The starting design was a 121-residue nanobody set against the strands of a putative snRNP Sm-like protein from Archaea.

Target sequence: MNAGRPMELLQNSIGAQVLVELKGRKKIKGRLRGYDQHLNLVLEDAEEISFDAETGEQTVTQVANVIVRGDNVVIVSPPPKQGKKE

Starting nanobody: QLQLVETGGGLVKPGGSLRLSCVVSGFTSGSYAMAWVRQAPGKELEWVSSIIEDSGFIYYEDSVKGRFTISTDNAKNTLYLQMSSLKPEDTAVYYCARSSDSGGIYRLAHWGQGTQVTVSS

A model of the two together, with the target as the first chain:
Amino acid sequence: MNAGRPMELLQNSIGAQVLVELKGRKKIKGRLRGYDQHLNLVLEDAEEISFDAETGEQTVTQVANVIVRGDNVVIVSPPPKQGKKE
Amino acid sequence: QLQLVETGGGLVKPGGSLRLSCVVSGFTSGSYAMAWVRQAPGKELEWVSSIIEDSGFIYYEDSVKGRFTISTDNAKNTLYLQMSSLKPEDTAVYYCARSSDSGGIYRLAHWGQGTQVTVSS
Repeated sequence: MNAGRPMELLQNSIGAQVLVELKGRKKIKGRLRGYDQHLNLVLEDAEEISFDAETGEQTVTQVANVIVRGDNVVIVSPPPKQGKKE
Repeated sequence: QLQLVETGGGLVKPGGSLRLSCVVSGFTSGSYAMAWVRQAPGKELEWVSSIIEDSGFIYYEDSVKGRFTISTDNAKNTLYLQMSSLKPEDTAVYYCARSSDSGGIYRLAHWGQGTQVTVSS
């Protein structure tokens, strides 16, 4: 089990925007404030992104602060690396 | 009908302690989160701490970590916030809140009336 590597990624993402893919084709983007070993997440300034498969429409809803239950998390993506390095 | 009633607020000197209680009444089922949220004078709501009842997940805002402890007593349908090492910055109205059952995303939907905490010398 490589549980430590996902936890290291989350720890390094505290304070940064993350994109979270959930079961049921739902996505939520927000600033990561907390997590645990079961991938329960606290997101700040979050946006819920829903996709209607029949119409193809994407809906973005501002949801402020939310808790994402870990058993619904499929993928957590950190922000893309920026070219700014010191 | 879900109701949340906070008690335990008051005036305390810096360094002191208070325990807030939130009694939940009304029928509920499913998975939910409970939270303490505070509002200082002139400020926006700040999420202080939260707990997911069936998983044991606990979150604390950085400014309260190590000083505040959230807990539940499910036999009494009560949520607690034990506050210690209180600072003037902790002065706020503290609200108890509970999520709806939202299938993996917990948004706070039910709120209590709030209890005032004042930390002043």

All structures and binding changes here were computational predictions, not experimental observations. Residues are numbered sequentially along each chain, not by an antibody scheme.

CDR3 ran alongside a target strand, with the backbones of binder G104 and Y106 hydrogen-bonded to those of target R69 and I67. Binder I105 lay against target L22 and V66, and binder R107 formed a salt bridge with target E48. From CDR2, F57 and Y59 covered a neighbouring patch around target V42, while framework residue W47 rested on target N65, V66 and I67.

## Step 1: F57K

Binder F57 lay across target Y35, D36, N40, V42 and I67. With lysine in its place, predicted affinity worsened, and the starting design remained the current lead. The variant could not be placed reliably, but a flexible, charged chain was probably a poor substitute for a ring covering valine and isoleucine.

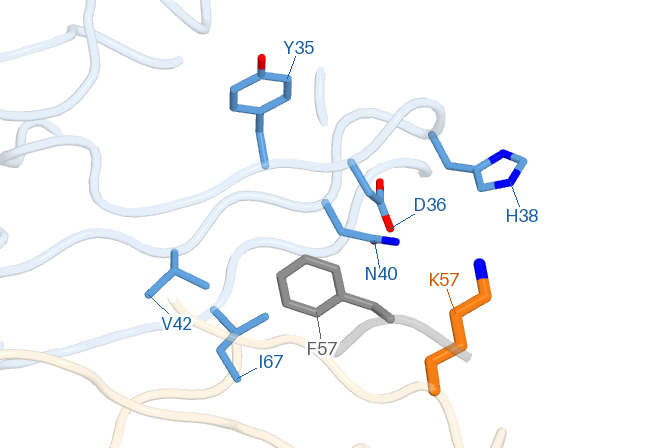
F57K near target Y35, D36, V42 and I67, with the old side chain gray, the new one orange and target residues blue. The close-ups each come from a single predicted structure, whose polar contacts are dashed; a bond that most other predictions lack is treated as absent in the text.

## Step 2: Y106P

Besides its backbone bond, binder Y106 leaned on target I67 and R69 and hydrogen-bonded to R69. Checked in silico, proline looked like a downgrade and was dropped. No dependable pose emerged. Proline lacks an amide hydrogen and restricts the backbone, so it likely disrupted the strand pairing.

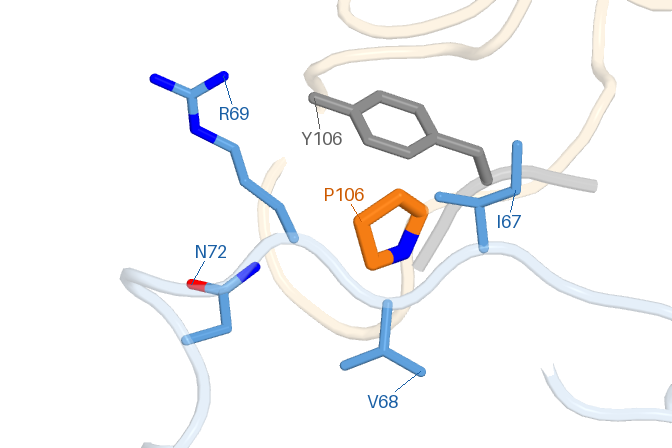
Y106P beside target I67, V68, R69 and N72.

## Step 3: Y106L

The same tyrosine, lying on target I67 and R69, next became leucine. This produced a large gain in predicted binding and became the current lead.

L106 kept the backbone bond and the packing, giving up the additional hydrogen bond to R69. Elsewhere, binder S31 settled against target R69, and binder S102 gained a backbone hydrogen bond to target K26. The smaller side chain may have let the loop seat better in this design.

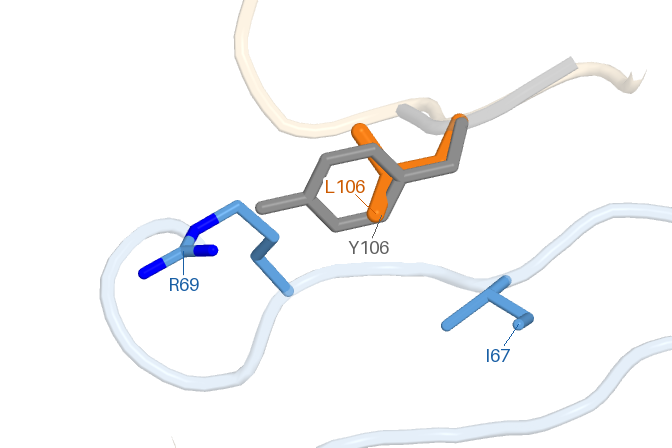
Y106L against target I67 and R69.

## Step 4: S55Y/G104Q

Binder S55, in CDR2, only grazed target N40, while G104 made the backbone bond to target R69. Modelled binding after the double mutation was sharply reduced, and neither change was kept. There was no trustworthy pose to inspect. A side chain at 104 might have crowded the backbone pairing, but the bulky tyrosine could also have contributed.

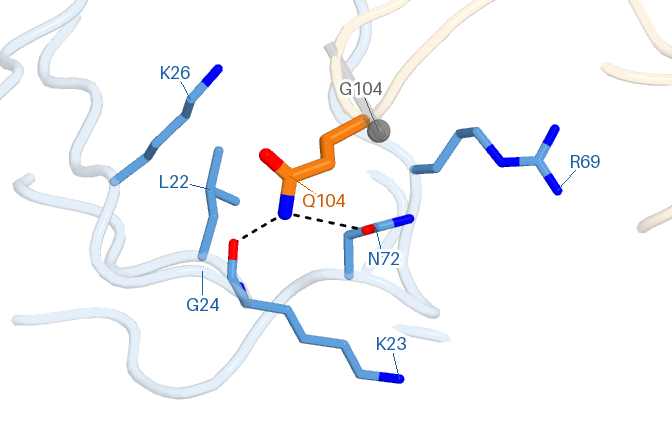
G104Q among target L22, K26, R69 and N72.

## Step 5: S55L/L108F

Neither binder residue had much of a foothold: S55 brushed target N40, and L108 in CDR3 had no steady partner. Computed affinity following the pair turned out higher, and both joined Y106L in the current lead.

L55 now lay against target R69, and F108 reached target I67. Binder W47 lost contact with target V66 and I67, and binder D54 lost its salt bridge to R69. The new nonpolar packing apparently outweighed those losses, though this step could not divide the credit.

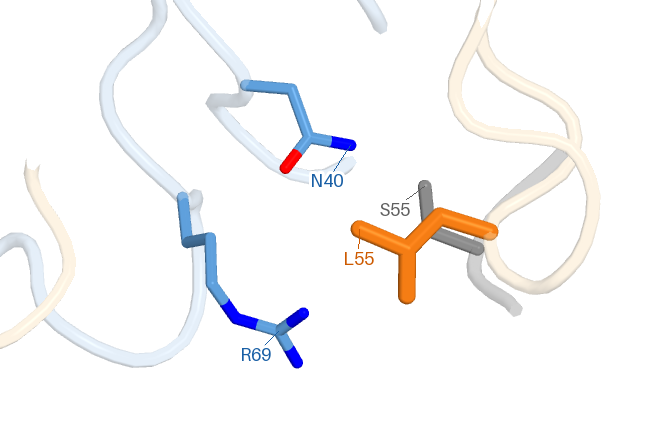
S55L near target N40 and R69.

## Step 6: G103A/F108L

Binder G103 skimmed target L22, K26 and N72, and F108 sat on target I67. Predicted affinity fell steeply with these mutations, so the current lead stood.

A103 only grazed target N72, and L108 only target N65. Binder W47 regained its lost packing, but the bond from binder S102 to target K26 disappeared. Removing the ring from I67 and stiffening a glycine-rich turn were both plausible costs.

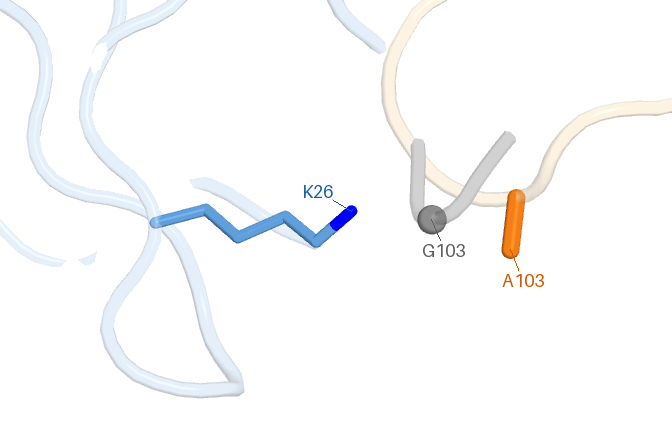
G103A beside target K26.

## Step 7: Y59K/I105A

Binder Y59 covered target R33, G34 and V42, while I105 nestled among target L22, I28, E48 and V66. In silico, the pair looked like a severe downgrade and was discarded. No convincing pose was found. Alanine would leave a largely hydrophobic patch unfilled, and lysine would bring positive charge near R33; either could have hurt.

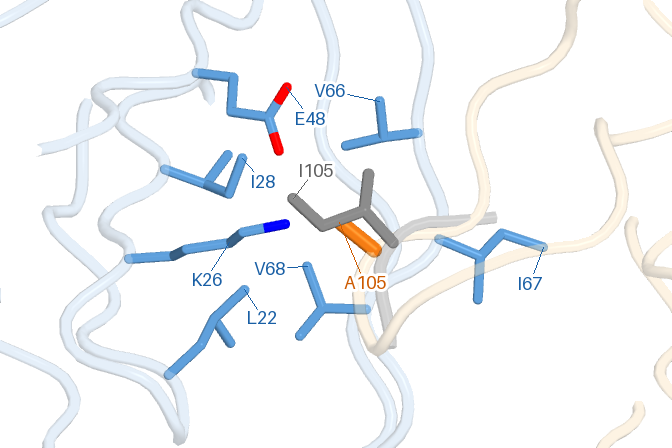
I105A among target L22, I28, E48 and V66.

## Step 8: L106W

Binder L106 paired with the backbone of target I67 and rested against I67 and R69. Introduced into the current lead, tryptophan produced a large loss in predicted binding and was not retained. The complex could not be modelled with confidence; the double ring was perhaps too broad for a site that had accepted leucine and tyrosine.

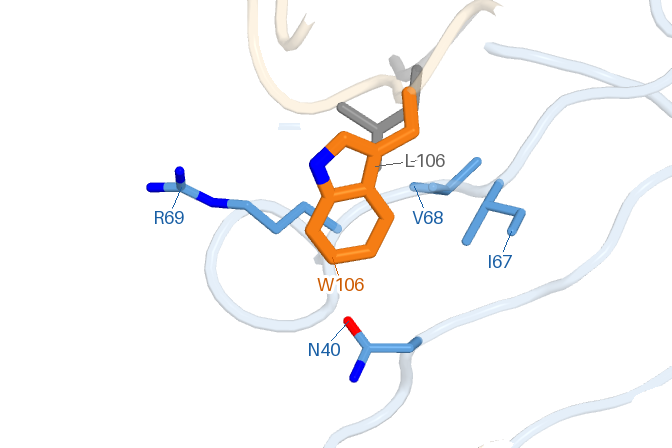
L106W near target N40, I67, V68 and R69.

## Step 9: L55V/Y59M

In CDR2, L55 touched target R69, and Y59 spanned target R33, G34 and V42. Binding after both were replaced was predicted to be much weaker, leaving the current lead in place.

V55 hardly reached R69, and M59 shifted onto target G34, Y35 and V42. Binder D54 recovered its salt bridge, but binder S102 lost its bond to target K26. The shorter reach at 55 or the missing flat ring at 59 may have been responsible.

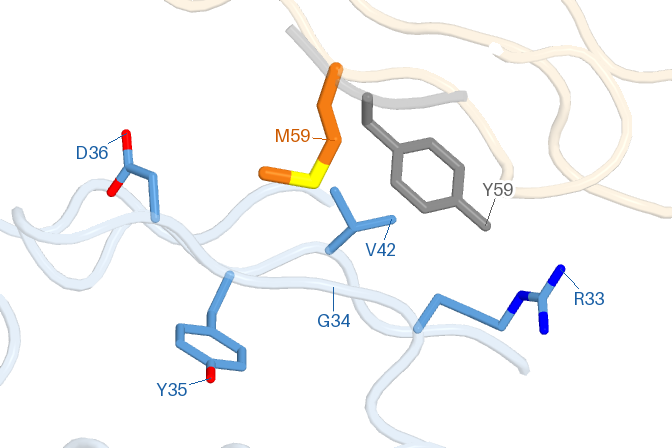
Y59M over target R33, G34, Y35 and V42.

## Step 10: I52Y/R107V

Binder I52, in CDR2, contacted target I67, while R107 paired with target E48 and lay on V63. Computed affinity turned out far lower, and the variant was set aside. It gave no reliable pose. Valine could not preserve the salt bridge, and tyrosine may have crowded the already well-covered I67.

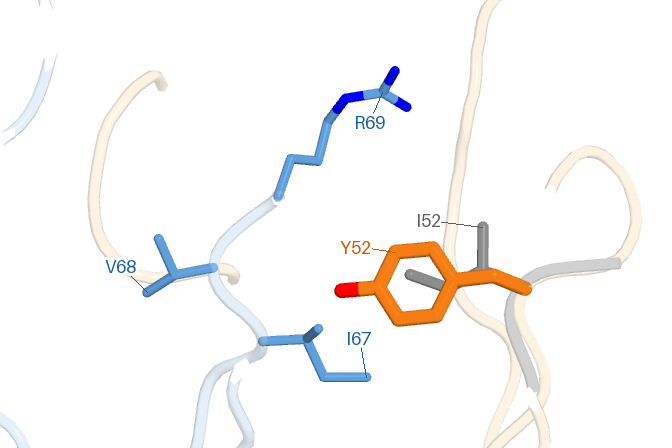
I52Y, laid onto the earlier design's pose, near target I67, V68 and R69.

## Step 11: L106Y/F108L

This step restored the starting residues at two binder positions that both touched target I67, with L106 also meeting R69. Predicted affinity worsened, and the reversions were not kept.

Y106 held the backbone pairing and regained its hydrogen bond to R69, but L108 found no steady contact. Binder W47 returned to target V66 and I67, and the S102 bond to target K26 was lost. Either mutation could, on this result alone, have explained the drop.

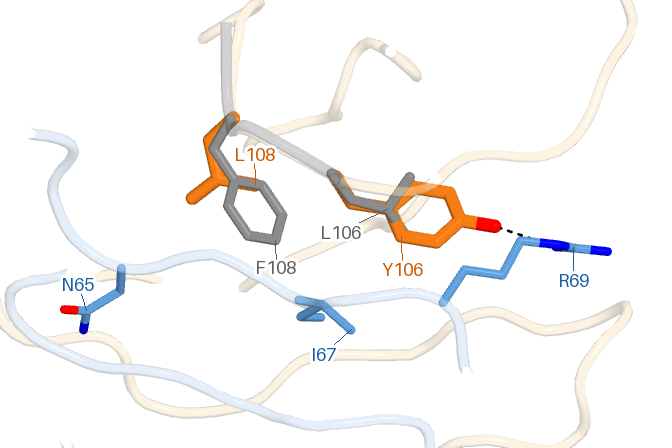
L106Y/F108L beside target N65, I67 and R69.

## Step 12: L106Y

Here only binder L106, on target I67 and R69, was reverted. In silico it looked like a wash, and the current lead kept its leucine.

Tyrosine again bonded to R69 while binder S102 let go of target K26, possibly an even trade. The comparison pointed to F108L as the cost in step 11. It also showed that leucine's large advantage in step 3 depended on context, since it vanished with L55 and F108 present. The contacts did not explain why.

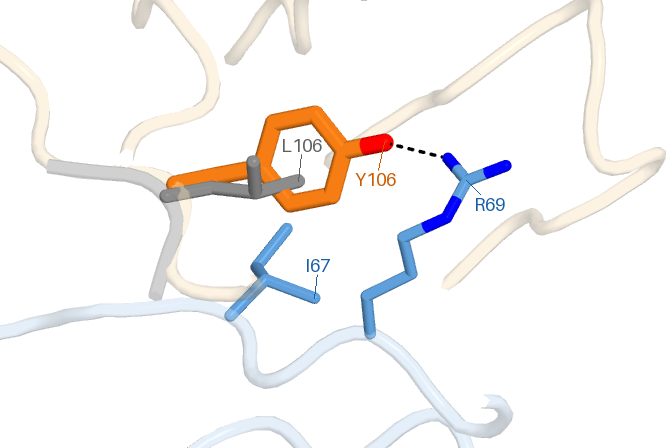
L106Y against target I67 and R69.

## Step 13: D101E/G104H

Binder D101 lightly touched target R69, whose backbone was bonded to G104. Together the mutations produced a large loss in modelled binding and were dropped.

H104 kept the backbone bond and added packing on target N72, E101 had no stable partner, and the S102 bond to target K26 went. These modest changes hardly accounted for so large a fall; strain from replacing the glycine was one possibility.

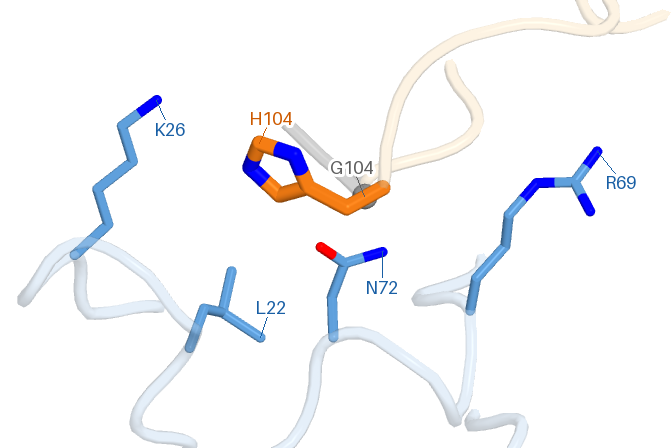
G104H among target L22, K26, R69 and N72.

## Step 14: S100E/R107K

Binder S100, in CDR3, had no lasting target contact, whereas R107 engaged target E48 and V63. Predicted binding after this pair improved, and both mutations entered the current lead.

K107 preserved the salt bridge to E48 but left V63, and E100 made no steady contact either. Nothing in those contacts explained the gain. Altered charge balance or loop conformation might have helped, and neither mutation was tested alone.

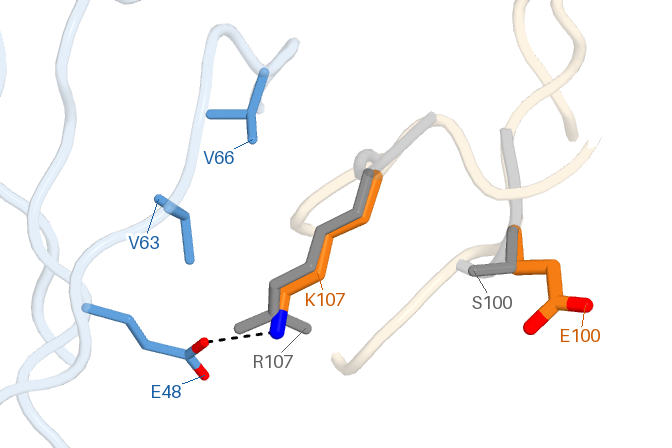
S100E/R107K with target E48, V63 and V66.

## Step 15: G104W

Binder G104, the backbone partner of target R69, was now changed by itself. Computed affinity with tryptophan turned out much lower, so glycine stayed. No credible pose remained. In line with the variants carrying glutamine and histidine, this suggested that the position needed glycine's small size or backbone freedom.

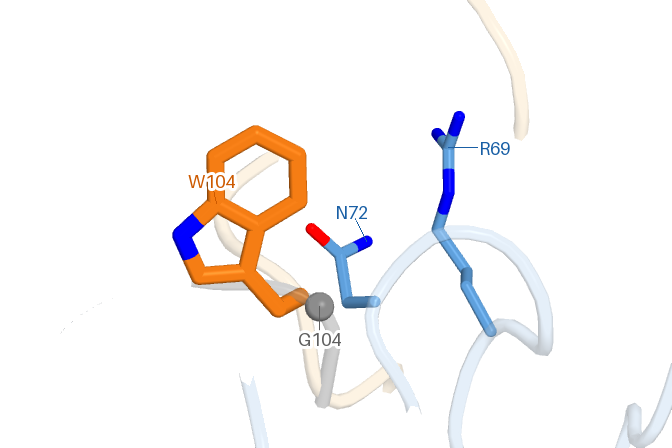
G104W beside target R69 and N72.

## Step 16: I105L/L106Q

Binder I105 contacted target L22, I28, E48 and V66, and L106 lay on target I67 and R69. Predicted affinity worsened with the pair, which was not carried forward.

L105 exchanged target V66 for V68, while Q106 kept the backbone bond and both packing partners. The altered branching at 105 may have fitted less snugly, or a polar amide may have suited I67 less well.

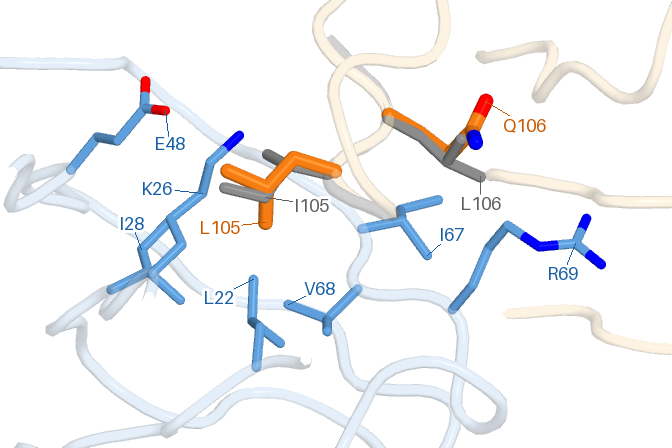
I105L/L106Q with target L22, I28, E48, I67, V68 and R69.

## Step 17: G104R/K107Y

Binder G104 was bonded to the backbone of target R69, and K107 paired with target E48. Checked in silico, the combination looked like a major downgrade and was rejected. Its placement was uncertain. Arginine would put bulk and positive charge near R69, and tyrosine would forfeit the salt bridge, so both were suspect.

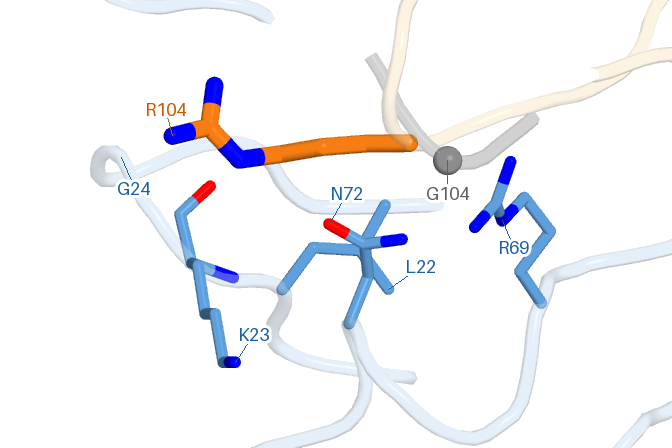
G104R near target L22, K23, G24, R69 and N72.

## Step 18: F108I

Binder F108 rested on target I67. Introducing isoleucine produced a loss in predicted binding, and the current lead was unchanged. I108 made no steady contact, although binder W47 and I52 closed onto I67. Like leucine, isoleucine seemed to lack the ring's reach, so hydrophobicity alone was probably not enough.

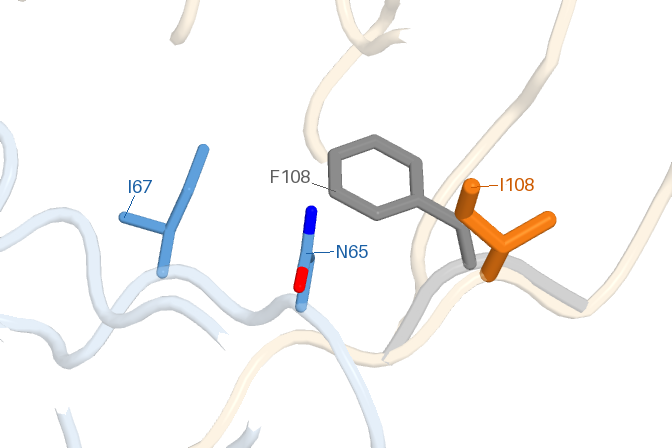
F108I near target N65 and I67.

## Step 19: F57T

Binder F57 still covered target Y35, D36, N40, V42 and I67. Modelled binding after the change to threonine was greatly reduced, and phenylalanine stayed.

T57 touched only D36, to which it hydrogen-bonded. Binder I52 picked up target N40 and I67, and binder D54 regained its salt bridge to target R69. As with lysine, the likely problem was the loss of broad nonpolar cover.

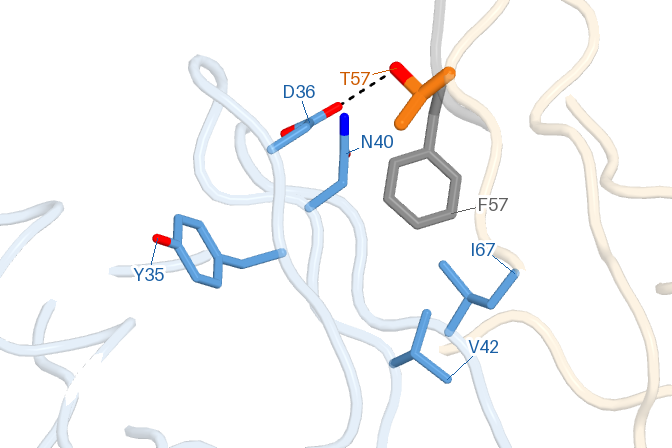
F57T among target Y35, D36, N40, V42 and I67.

## The final design and what this target wants

The best design was the one from step 14, carrying S55L/S100E/Y106L/R107K/L108F. It was predicted to bind far better than the start, with a confidently modelled interface.

Final nanobody: QLQLVETGGGLVKPGGSLRLSCVVSGFTSGSYAMAWVRQAPGKELEWVSSIIEDLGFIYYEDSVKGRFTISTDNAKNTLYLQMSSLKPEDTAVYYCARSEDSGGILKFAHWGQGTQVTVSS

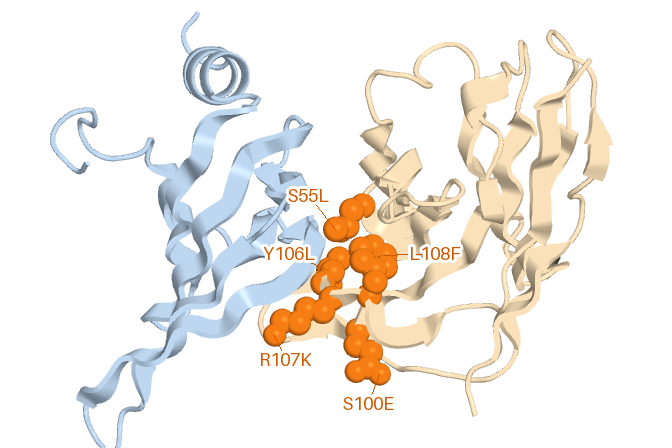
The final complex, with the target pale blue, the binder pale orange and the side chains that differ from the start as orange spheres.

The predictions favored a CDR3 paired backbone to backbone with target I67 and R69. On the binder, that meant glycine at 104 and leucine at 106, with tyrosine comparable once L55 and F108 were present. The favored loop also held isoleucine at 105 against target L22, I28 and V66, a positive residue at 107 facing target E48, and phenylalanine at 108 reaching I67. In CDR2, the predictions favored a ring at 57 over target V42 and I67, with Y59 alongside. Support for the choices at 55, 59, 100, 103, 105 and 107 came only from paired mutations and was less certain.

The changes to avoid, by these predictions, were bulky residues at 104, proline or tryptophan at 106, small polar or charged replacements at 57, and shorter aliphatic chains at 108. An added hydrogen bond or recovered salt bridge did not make up for lost aromatic packing.